Substitutions in a minibinder against a rhodanese-like domain

The target is a rhodanese-like domain-containing protein from Cytophagales; the sequence used here may be one domain of it.

Target sequence: MEKRKIICIVLLALTYSACAQTEYDRKLKSLYRNSVKTIKPADLKELVTKGEKITILDTRAPEEFSVSHLKGAQFLNYDSYSTEDLKKLPKNEKIIVYCSVGYRSERVGEKLQKLGYQNVYNIYGGIFEWKNEGMPVVNRQNQLTDSVHTYNKNWSKWLTRGVKVY

Starting binder, which is the parent sequence for step 1: QDRERAFERLRRRLRRRYRRRLRQDIEIEERFDRLFERLEEPFLNGTISARQFARAIDAAMSQ

A model of the two together, with the target as the first chain:
Amino acid sequence: MEKRKIICIVLLALTYSACAQTEYDRKLKSLYRNSVKTIKPADLKELVTKGEKITILDTRAPEEFSVSHLKGAQFLNYDSYSTEDLKKLPKNEKIIVYCSVGYRSERVGEKLQKLGYQNVYNIYGGIFEWKNEGMPVVNRQNQLTDSVHTYNKNWSKWLTRGVKVY
Amino acid sequence: QDRERAFERLRRRLRRRYRRRLRQDIEIEERFDRLFERLEEPFLNGTISARQFARAIDAAMSQ
Repeated sequence: MEKRKIICIVLLALTYSACAQTEYDRKLKSLYRNSVKTIKPADLKELVTKGEKITILDTRAPEEFSVSHLKGAQFLNYDSYSTEDLKKLPKNEKIIVYCSVGYRSERVGEKLQKLGYQNVYNIYGGIFEWKNEGMPVVNRQNQLTDSVHTYNKNWSKWLTRGVKVY
Repeated sequence: QDRERAFERLRRRLRRRYRRRLRQDIEIEERFDRLFERLEEPFLNGTISARQFARAIDAAMSQ
């Protein structure tokens, strides 16, 4: 392949990636109330690497969690959780909430803040952004997997890495 | 409180009733959740009953 064709293909790919991320960021902006502080996947990974005491809370549905989740995440069923489930969480460490894209987890984070939790963070872009940035996920057997549940078919377009399950 | 637990049971019941619809699109789920938020305080303070709450949700979801 000629050097000019290779350069053109690379430049087109770079512009498509930037457009896809820009579109995702715009969608998230329309969904987020910004009522809960966000944490980027890379910053969360750094906290985990440093061994900081954190609670990671997966606020999805059981079938979504079963496909894959962040290693060490505790499951909270968004459809059925109670205030008592939330009150069991430690108040003196960071509580990191996430879902597919950050919508459901923002609602849970709002509830936690009303209960007096002062260190609540929502993963920016959810497990989709986490996976899109090349970060690992595990199945229920704590084994690395490439599969991520995408909530439904329409939302699968926001997951750009891994194997889509819906 | 008893009304807070009743609200949680109502939320769980109605989310189960509309599970398929809610899974179709986050926008549908957002509309459902916003209505729950608007009705929460009236329910918790006794202004509306569980029956009135459920009727409002059923009406919105039938649109």

Every structure and every binding outcome described below comes from computer prediction, and none has been measured in a laboratory.

Step 1. Binder residue R11 lies in helix 1. What happens to the prediction when a large aromatic residue takes its place, as R11Y?

Result: With R11Y the modelled interaction gets much weaker, so the parent sequence stays as it is. In the parent, the R11 side chain hydrogen-bonds to the backbone of the target's Y78 and D79. With Y11 the model no longer settles on a placement it can trust, so there are no new contacts to compare. One likely factor is charge: arginine is positive and tyrosine is neutral, and the target's D79 is negative.

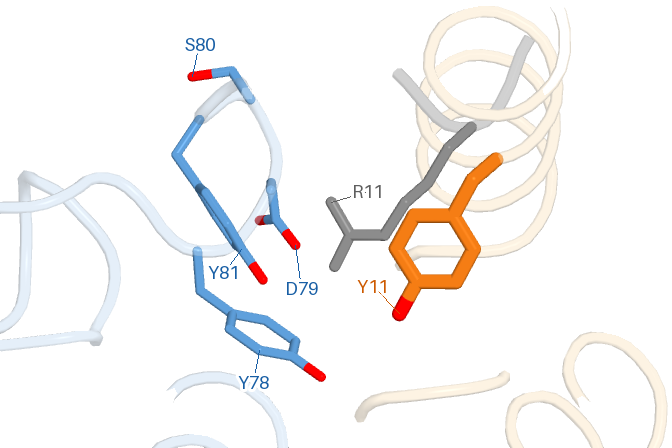
Close-up of R11Y, with the old side chain in gray, the new one in orange and target residues Y78, D79, S80 and Y81 in blue. The close-ups each come from a single predicted structure, whose polar contacts are dashed; some don't hold up in repeat predictions, and the text doesn't count them.

Step 2. The same position can also take a smaller, greasy side chain. How does R11L compare with the parent sequence?

Result: The modelled interface deteriorates with R11L, though less severely than in step 1, and the substitution is not carried forward. The hydrogen bonds from R11 to the backbone of the target's Y78 and D79 disappear, and L11 finds no lasting contact with the target to replace them. Leucine is neutral and nonpolar, so it can offer neither the charge nor the hydrogen bonds of arginine, which probably explains the loss.

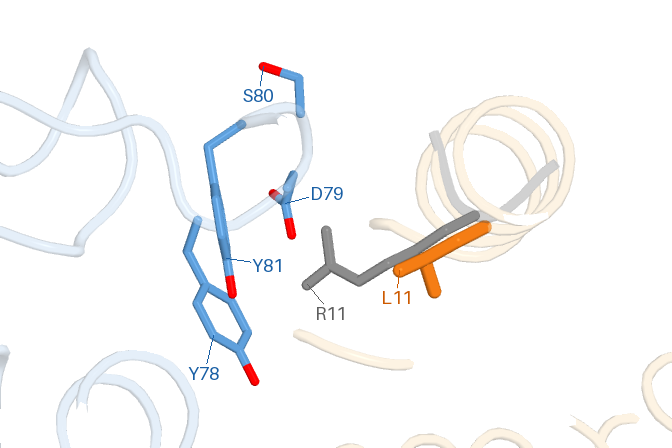
Close-up of R11L, with target residues Y78, D79, S80 and Y81 drawn.

Step 3. D25 sits in the short loop that joins the binder's two helices. What does D25Q do, exchanging an acid for a neutral polar residue?

Result: D25Q makes the modelled interaction much weaker, and the parent sequence is kept. The contacts do not explain so large an effect, because D25 only grazes the target's N152 and W155 to begin with, and the variant has no reliable predicted placement. Glutamine is still polar but has lost the negative charge, so the charge itself may matter at this position.

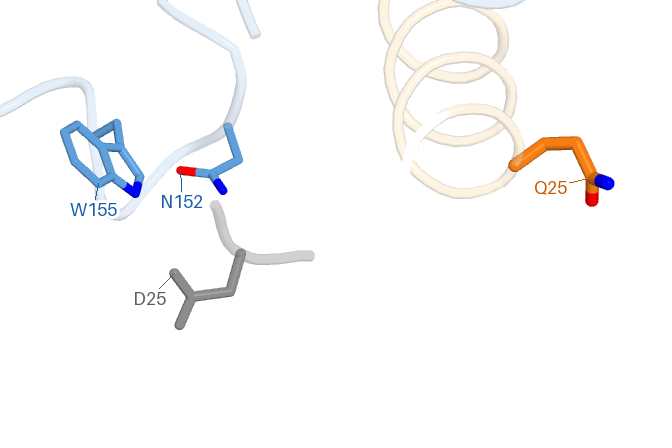
Close-up of D25Q, the variant laid onto the earlier design's pose, with target residues N152 and W155 drawn.

Step 4. What if the side chain at this loop position is cut back to almost nothing, as D25A?

Result: Again the modelled interface deteriorates badly, and D25A is set aside. The starting point is the same slight contact between D25 and the target's N152 and W155, and once more the model finds no dependable placement for the variant. Alanine, like glutamine, carries no charge, which fits the idea that the acid is needed, although the contacts with the target do not show why.

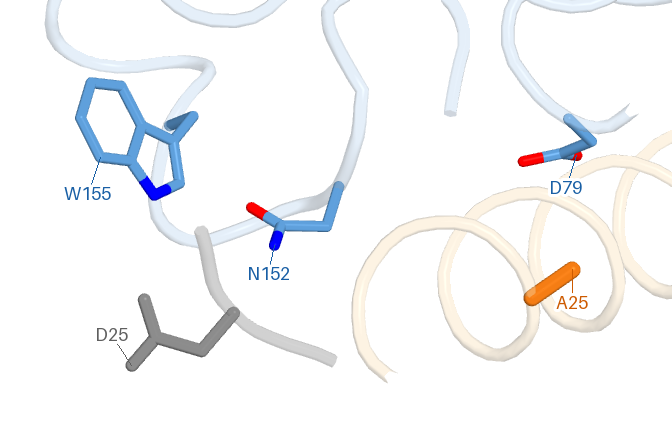
Close-up of D25A, the variant laid onto the earlier design's pose, with target residues D79, N152 and W155 drawn.

Step 5. R23 is near the end of helix 1. What follows from reversing its charge with R23E?

Result: The modelled interaction becomes much weaker with R23E, and the parent sequence does not change. R23 forms a salt bridge with the target's E63 and packs against the target's Y151, while its backbone hydrogen-bonds to the target's N152. It also lies near the target's R104, a positive charge like its own. With E23 the model offers no placement to rely on. A negative side chain would probably be repelled by E63, where the positive one was attracted.

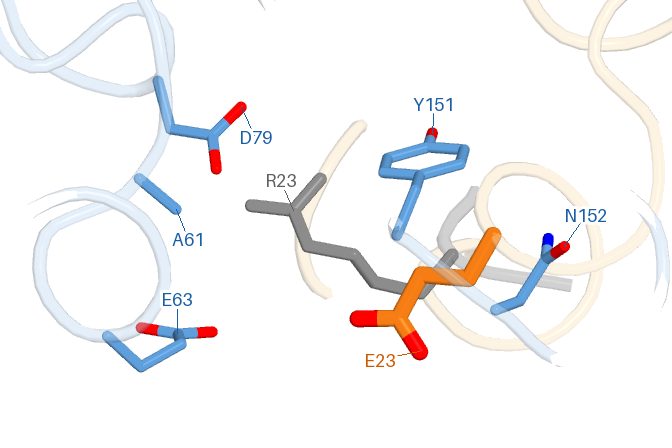
Close-up of R23E, with target residues A61, E63, D79, Y151 and N152 drawn.

Step 6. E29 is in helix 2. How does the design respond to E29M, which replaces a charged side chain with a flexible nonpolar one of similar length?

Result: The modelled interface improves with E29M, and this variant becomes the new parent sequence. The old E29 packs against the target's Y103 and hydrogen-bonds to the target's Y151, but it also lies close to the target's D79, which has the same negative charge. M29 gives up the hydrogen bond and packs against the target's Y103, R104 and Y151. Elsewhere, the binder's D33 now packs against Y103 as well. The gain probably comes from removing an unfavorable charge and placing a nonpolar side chain beside two aromatic residues.

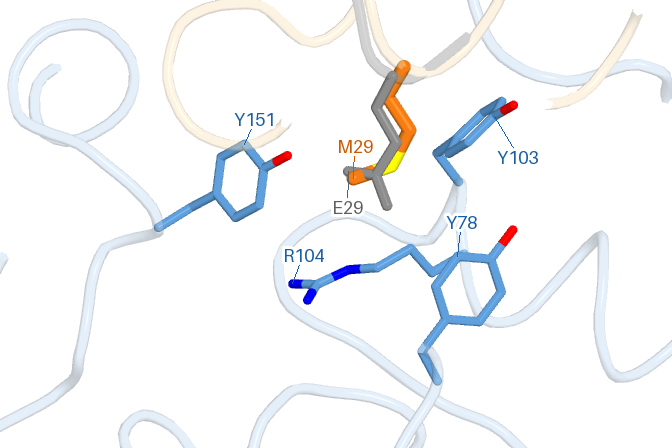
Close-up of E29M, with target residues Y78, Y103, R104 and Y151 drawn.

Step 7. The parent sequence now carries M29. In this new setting, what does D25T do in the loop between the helices?

Result: D25T leaves the modelled interaction much weaker, so it is dropped. In this parent D25 touches only the target's N152, and only lightly, so the contacts again fail to account for the size of the effect. The model cannot place the variant with confidence. Threonine is polar but neutral, and it joins glutamine and alanine as a third uncharged residue that does poorly here.

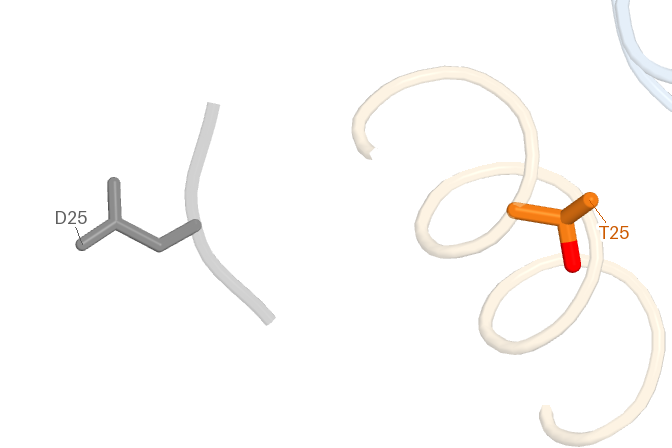
Close-up of D25T, the variant laid onto the earlier design's pose, with no target residue close enough to be drawn.

Step 8. R12 is next to R11 in helix 1. Does trimming it to a small neutral residue, as R12A, change the picture?

Result: R12A leaves the modelled interface essentially unchanged, and the parent sequence stays. Both the long R12 and the short A12 pack against the target's S80. Since that contact survives the loss of most of the side chain, the charge and length of arginine appear to add little here.

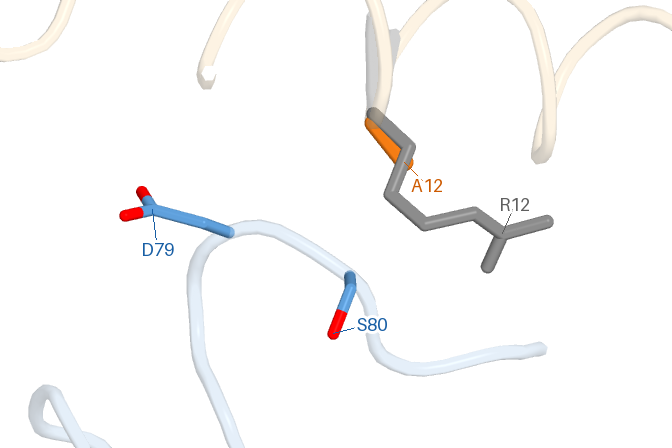
Close-up of R12A, with target residues D79 and S80 drawn.

Step 9. Position 23 comes up again, this time with an aromatic residue. What does R23Y do?

Result: With R23Y the modelled interaction gets stronger, and the parent sequence now carries both M29 and Y23. The salt bridge from R23 to the target's E63 is lost. In exchange, Y23 packs against the target's A61, D79 and Y151 and hydrogen-bonds to the target's D79 and R104, while the backbone hydrogen bond to N152 remains. Away from the substitution, the binder's R19 gains a salt bridge with the target's D79, and D33 no longer packs against the target's Y103. Tyrosine is both aromatic and polar, which probably suits a spot offering another tyrosine alongside charged residues.

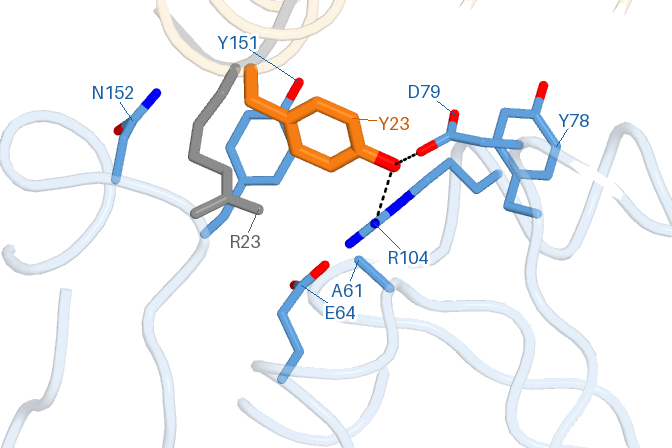
Close-up of R23Y, with target residues A61, E64, Y78, D79, R104, Y151 and N152 drawn.

Step 10. E37 is further along helix 2. What is the effect of E37I, a nonpolar residue in place of an acid?

Result: The modelled interface deteriorates with E37I, and the substitution is not kept. E37 forms a salt bridge with the target's R33, though it also lies near the target's E110, which is negative too. I37 merely brushes the target's R33 and R107. The likely cost is the lost attraction to R33, since isoleucine has no charge to offer an arginine.

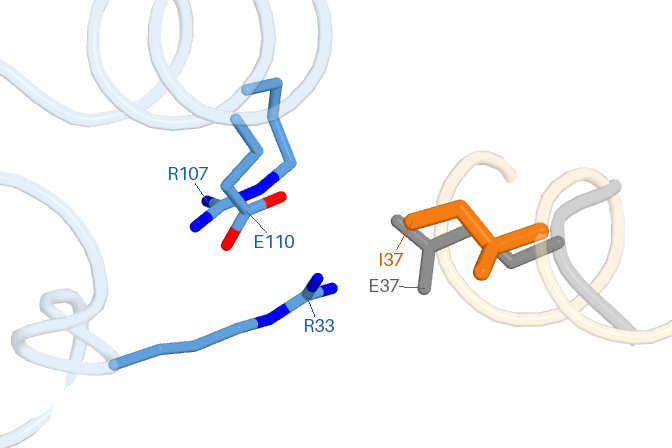
Close-up of E37I, with target residues R33, R107 and E110 drawn.

Step 11. E8 is in the first half of helix 1. What happens when its charge is reversed by E8K?

Result: E8K makes the modelled interaction much weaker, and the parent sequence is unchanged. The E8 side chain packs against the target's S82 and hydrogen-bonds to T83, reaching both its side chain and its backbone. K8 keeps the packing on S82 but loses the hydrogen bonds to T83. Contacts elsewhere go too: the backbone hydrogen bond from L22 to the target's Y151, the packing of Y23 on A61, and the packing of M29 on Y151. The lost hydrogen bonds probably contribute, but the damage spreads beyond this one position.

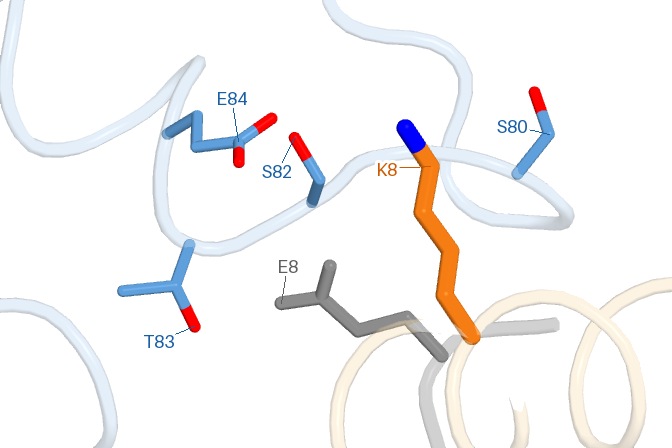
Close-up of E8K, with target residues S80, S82, T83 and E84 drawn.

Step 12. E4 lies near the start of helix 1. Does it matter if its charge is removed while its size is kept, as in E4Q?

Result: The modelled interface neither improves nor deteriorates noticeably with E4Q, and the parent sequence is retained. In this parent E4 has no lasting contact with the target, and Q4 does little more than graze the target's T83. With so little contact on either side of the exchange, a flat result is unsurprising.

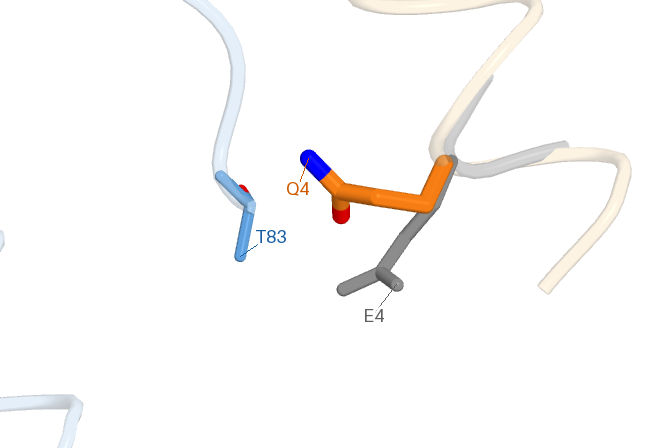
Close-up of E4Q, with target residue T83 drawn.

Step 13. Q24 is at the end of helix 1, just before the loop. What does removing most of its side chain, as Q24A, do?

Result: Q24A produces about the same modelled interaction as before, so the parent sequence stands. Q24 meets the target through its backbone, which hydrogen-bonds to N152. With A24 that bond is no longer seen, and only a light touch on N152 remains. The prediction seems to tolerate this loss, and the glutamine side chain had no listed contact of its own to lose.

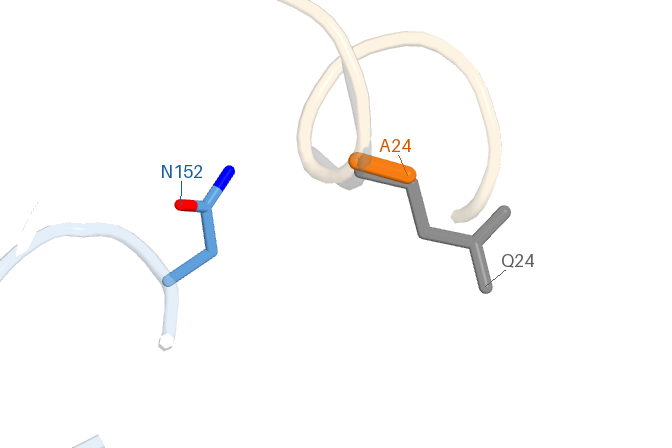
Close-up of Q24A, with target residue N152 drawn.

Step 14. L35 is in helix 2. What is the consequence of shrinking it with L35A?

Result: No real change in the modelled interface follows from L35A, and the substitution is not adopted. Neither L35 nor A35 has a lasting contact with the target. The smaller nonpolar side chain therefore takes nothing away from the interface, which fits the outcome.

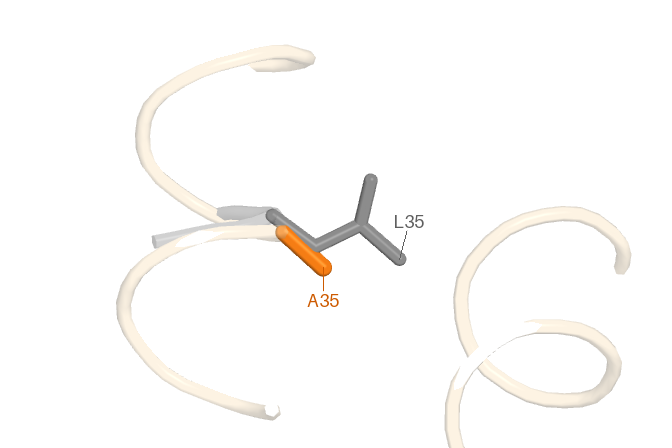
Close-up of L35A, with no target residue close enough to be drawn.

Step 15. R34 is the neighbor of L35 in helix 2. How does the prediction respond to R34D, a full reversal of charge?

Result: R34D leaves the modelled interaction about as strong as it was, and the parent sequence is kept. R34 lies close to the target's R33, which shares its positive charge. D34 instead forms salt bridges with the target's R33 and R107. On charge alone this looks like an improvement, yet the prediction does not register one, and the contacts do not explain why.

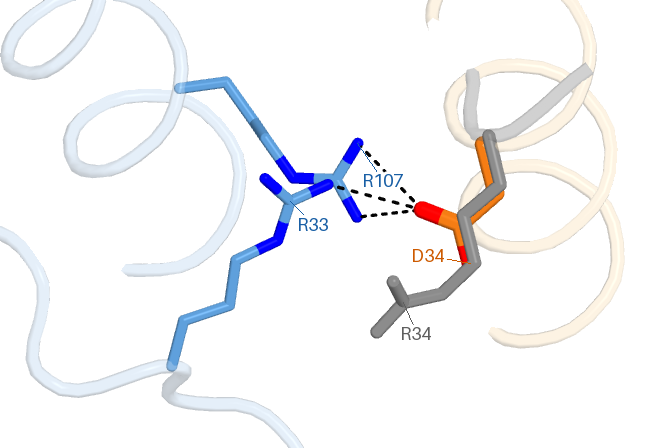
Close-up of R34D, with target residues R33 and R107 drawn.

Step 16. R11Y was first tried on the starting binder. What does it do now that the parent sequence carries M29 and Y23?

Result: The modelled interface deteriorates with R11Y, though less sharply than in step 1, and the substitution is rejected. This time the model does show contacts: Y11 keeps a hydrogen bond to the backbone of the target's Y78 and adds packing against D79. Judged by contacts alone, it should hold its own. As in the earlier steps at this position, the loss of a positive charge near the negative D79 may be part of the reason.

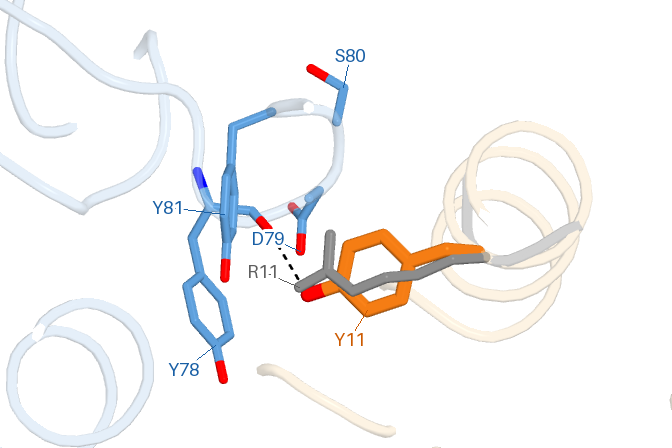
Close-up of R11Y on the later parent sequence, with target residues Y78, D79, S80 and Y81 drawn.

The best design overall is therefore the starting binder with two substitutions, E29M and R23Y. Its modelled interaction is much stronger than that of the starting binder, and its placement on the target is predicted with confidence.

Final binder sequence: QDRERAFERLRRRLRRRYRRRLYQDIEIMERFDRLFERLEEPFLNGTISARQFARAIDAAMSQ

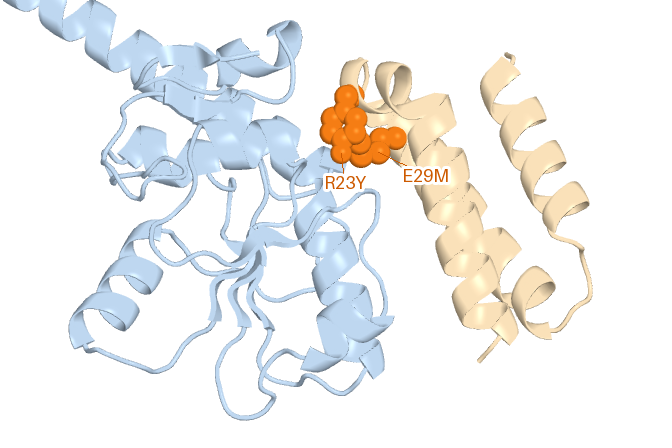
The whole final complex, with the target in pale blue, the binder in pale orange and the side chains that differ from the start shown as orange spheres.

What does this target want from a binder? The predictions favor a nonpolar or aromatic patch facing the target's Y103 and Y151. M29 and Y23 both serve it, and I26, which was never varied, packs against the same two tyrosines along with L31 and W155. Position 29 does better with methionine than with glutamate. Position 23 favors tyrosine over arginine, although that comparison was made only with M29 already present, and glutamate does badly there on the starting binder.

Around this patch, the predictions favor matching charges. The target's D79 and E63 call for positive side chains: R15 and R19 form salt bridges there in the final model, though neither was varied, and R11 outperforms both tyrosine and leucine. The target's R33 favors an acid at position 37, where isoleucine does worse. E8 is best left negative, since lysine loses its hydrogen bonds to T83. D25 should also stay, as three different neutral residues all fail there, even though its contacts do not reveal its role.

Positions 4, 12, 24, 34 and 35 tolerate the single substitution tried at each, so they may offer room for other needs. What the predictions advise against is a negative side chain at position 23 or 29, close to the target's own acids, and the loss of charge at 11, 25 or 37. R34D adds a caution: new salt bridges on paper do not guarantee a stronger predicted interaction.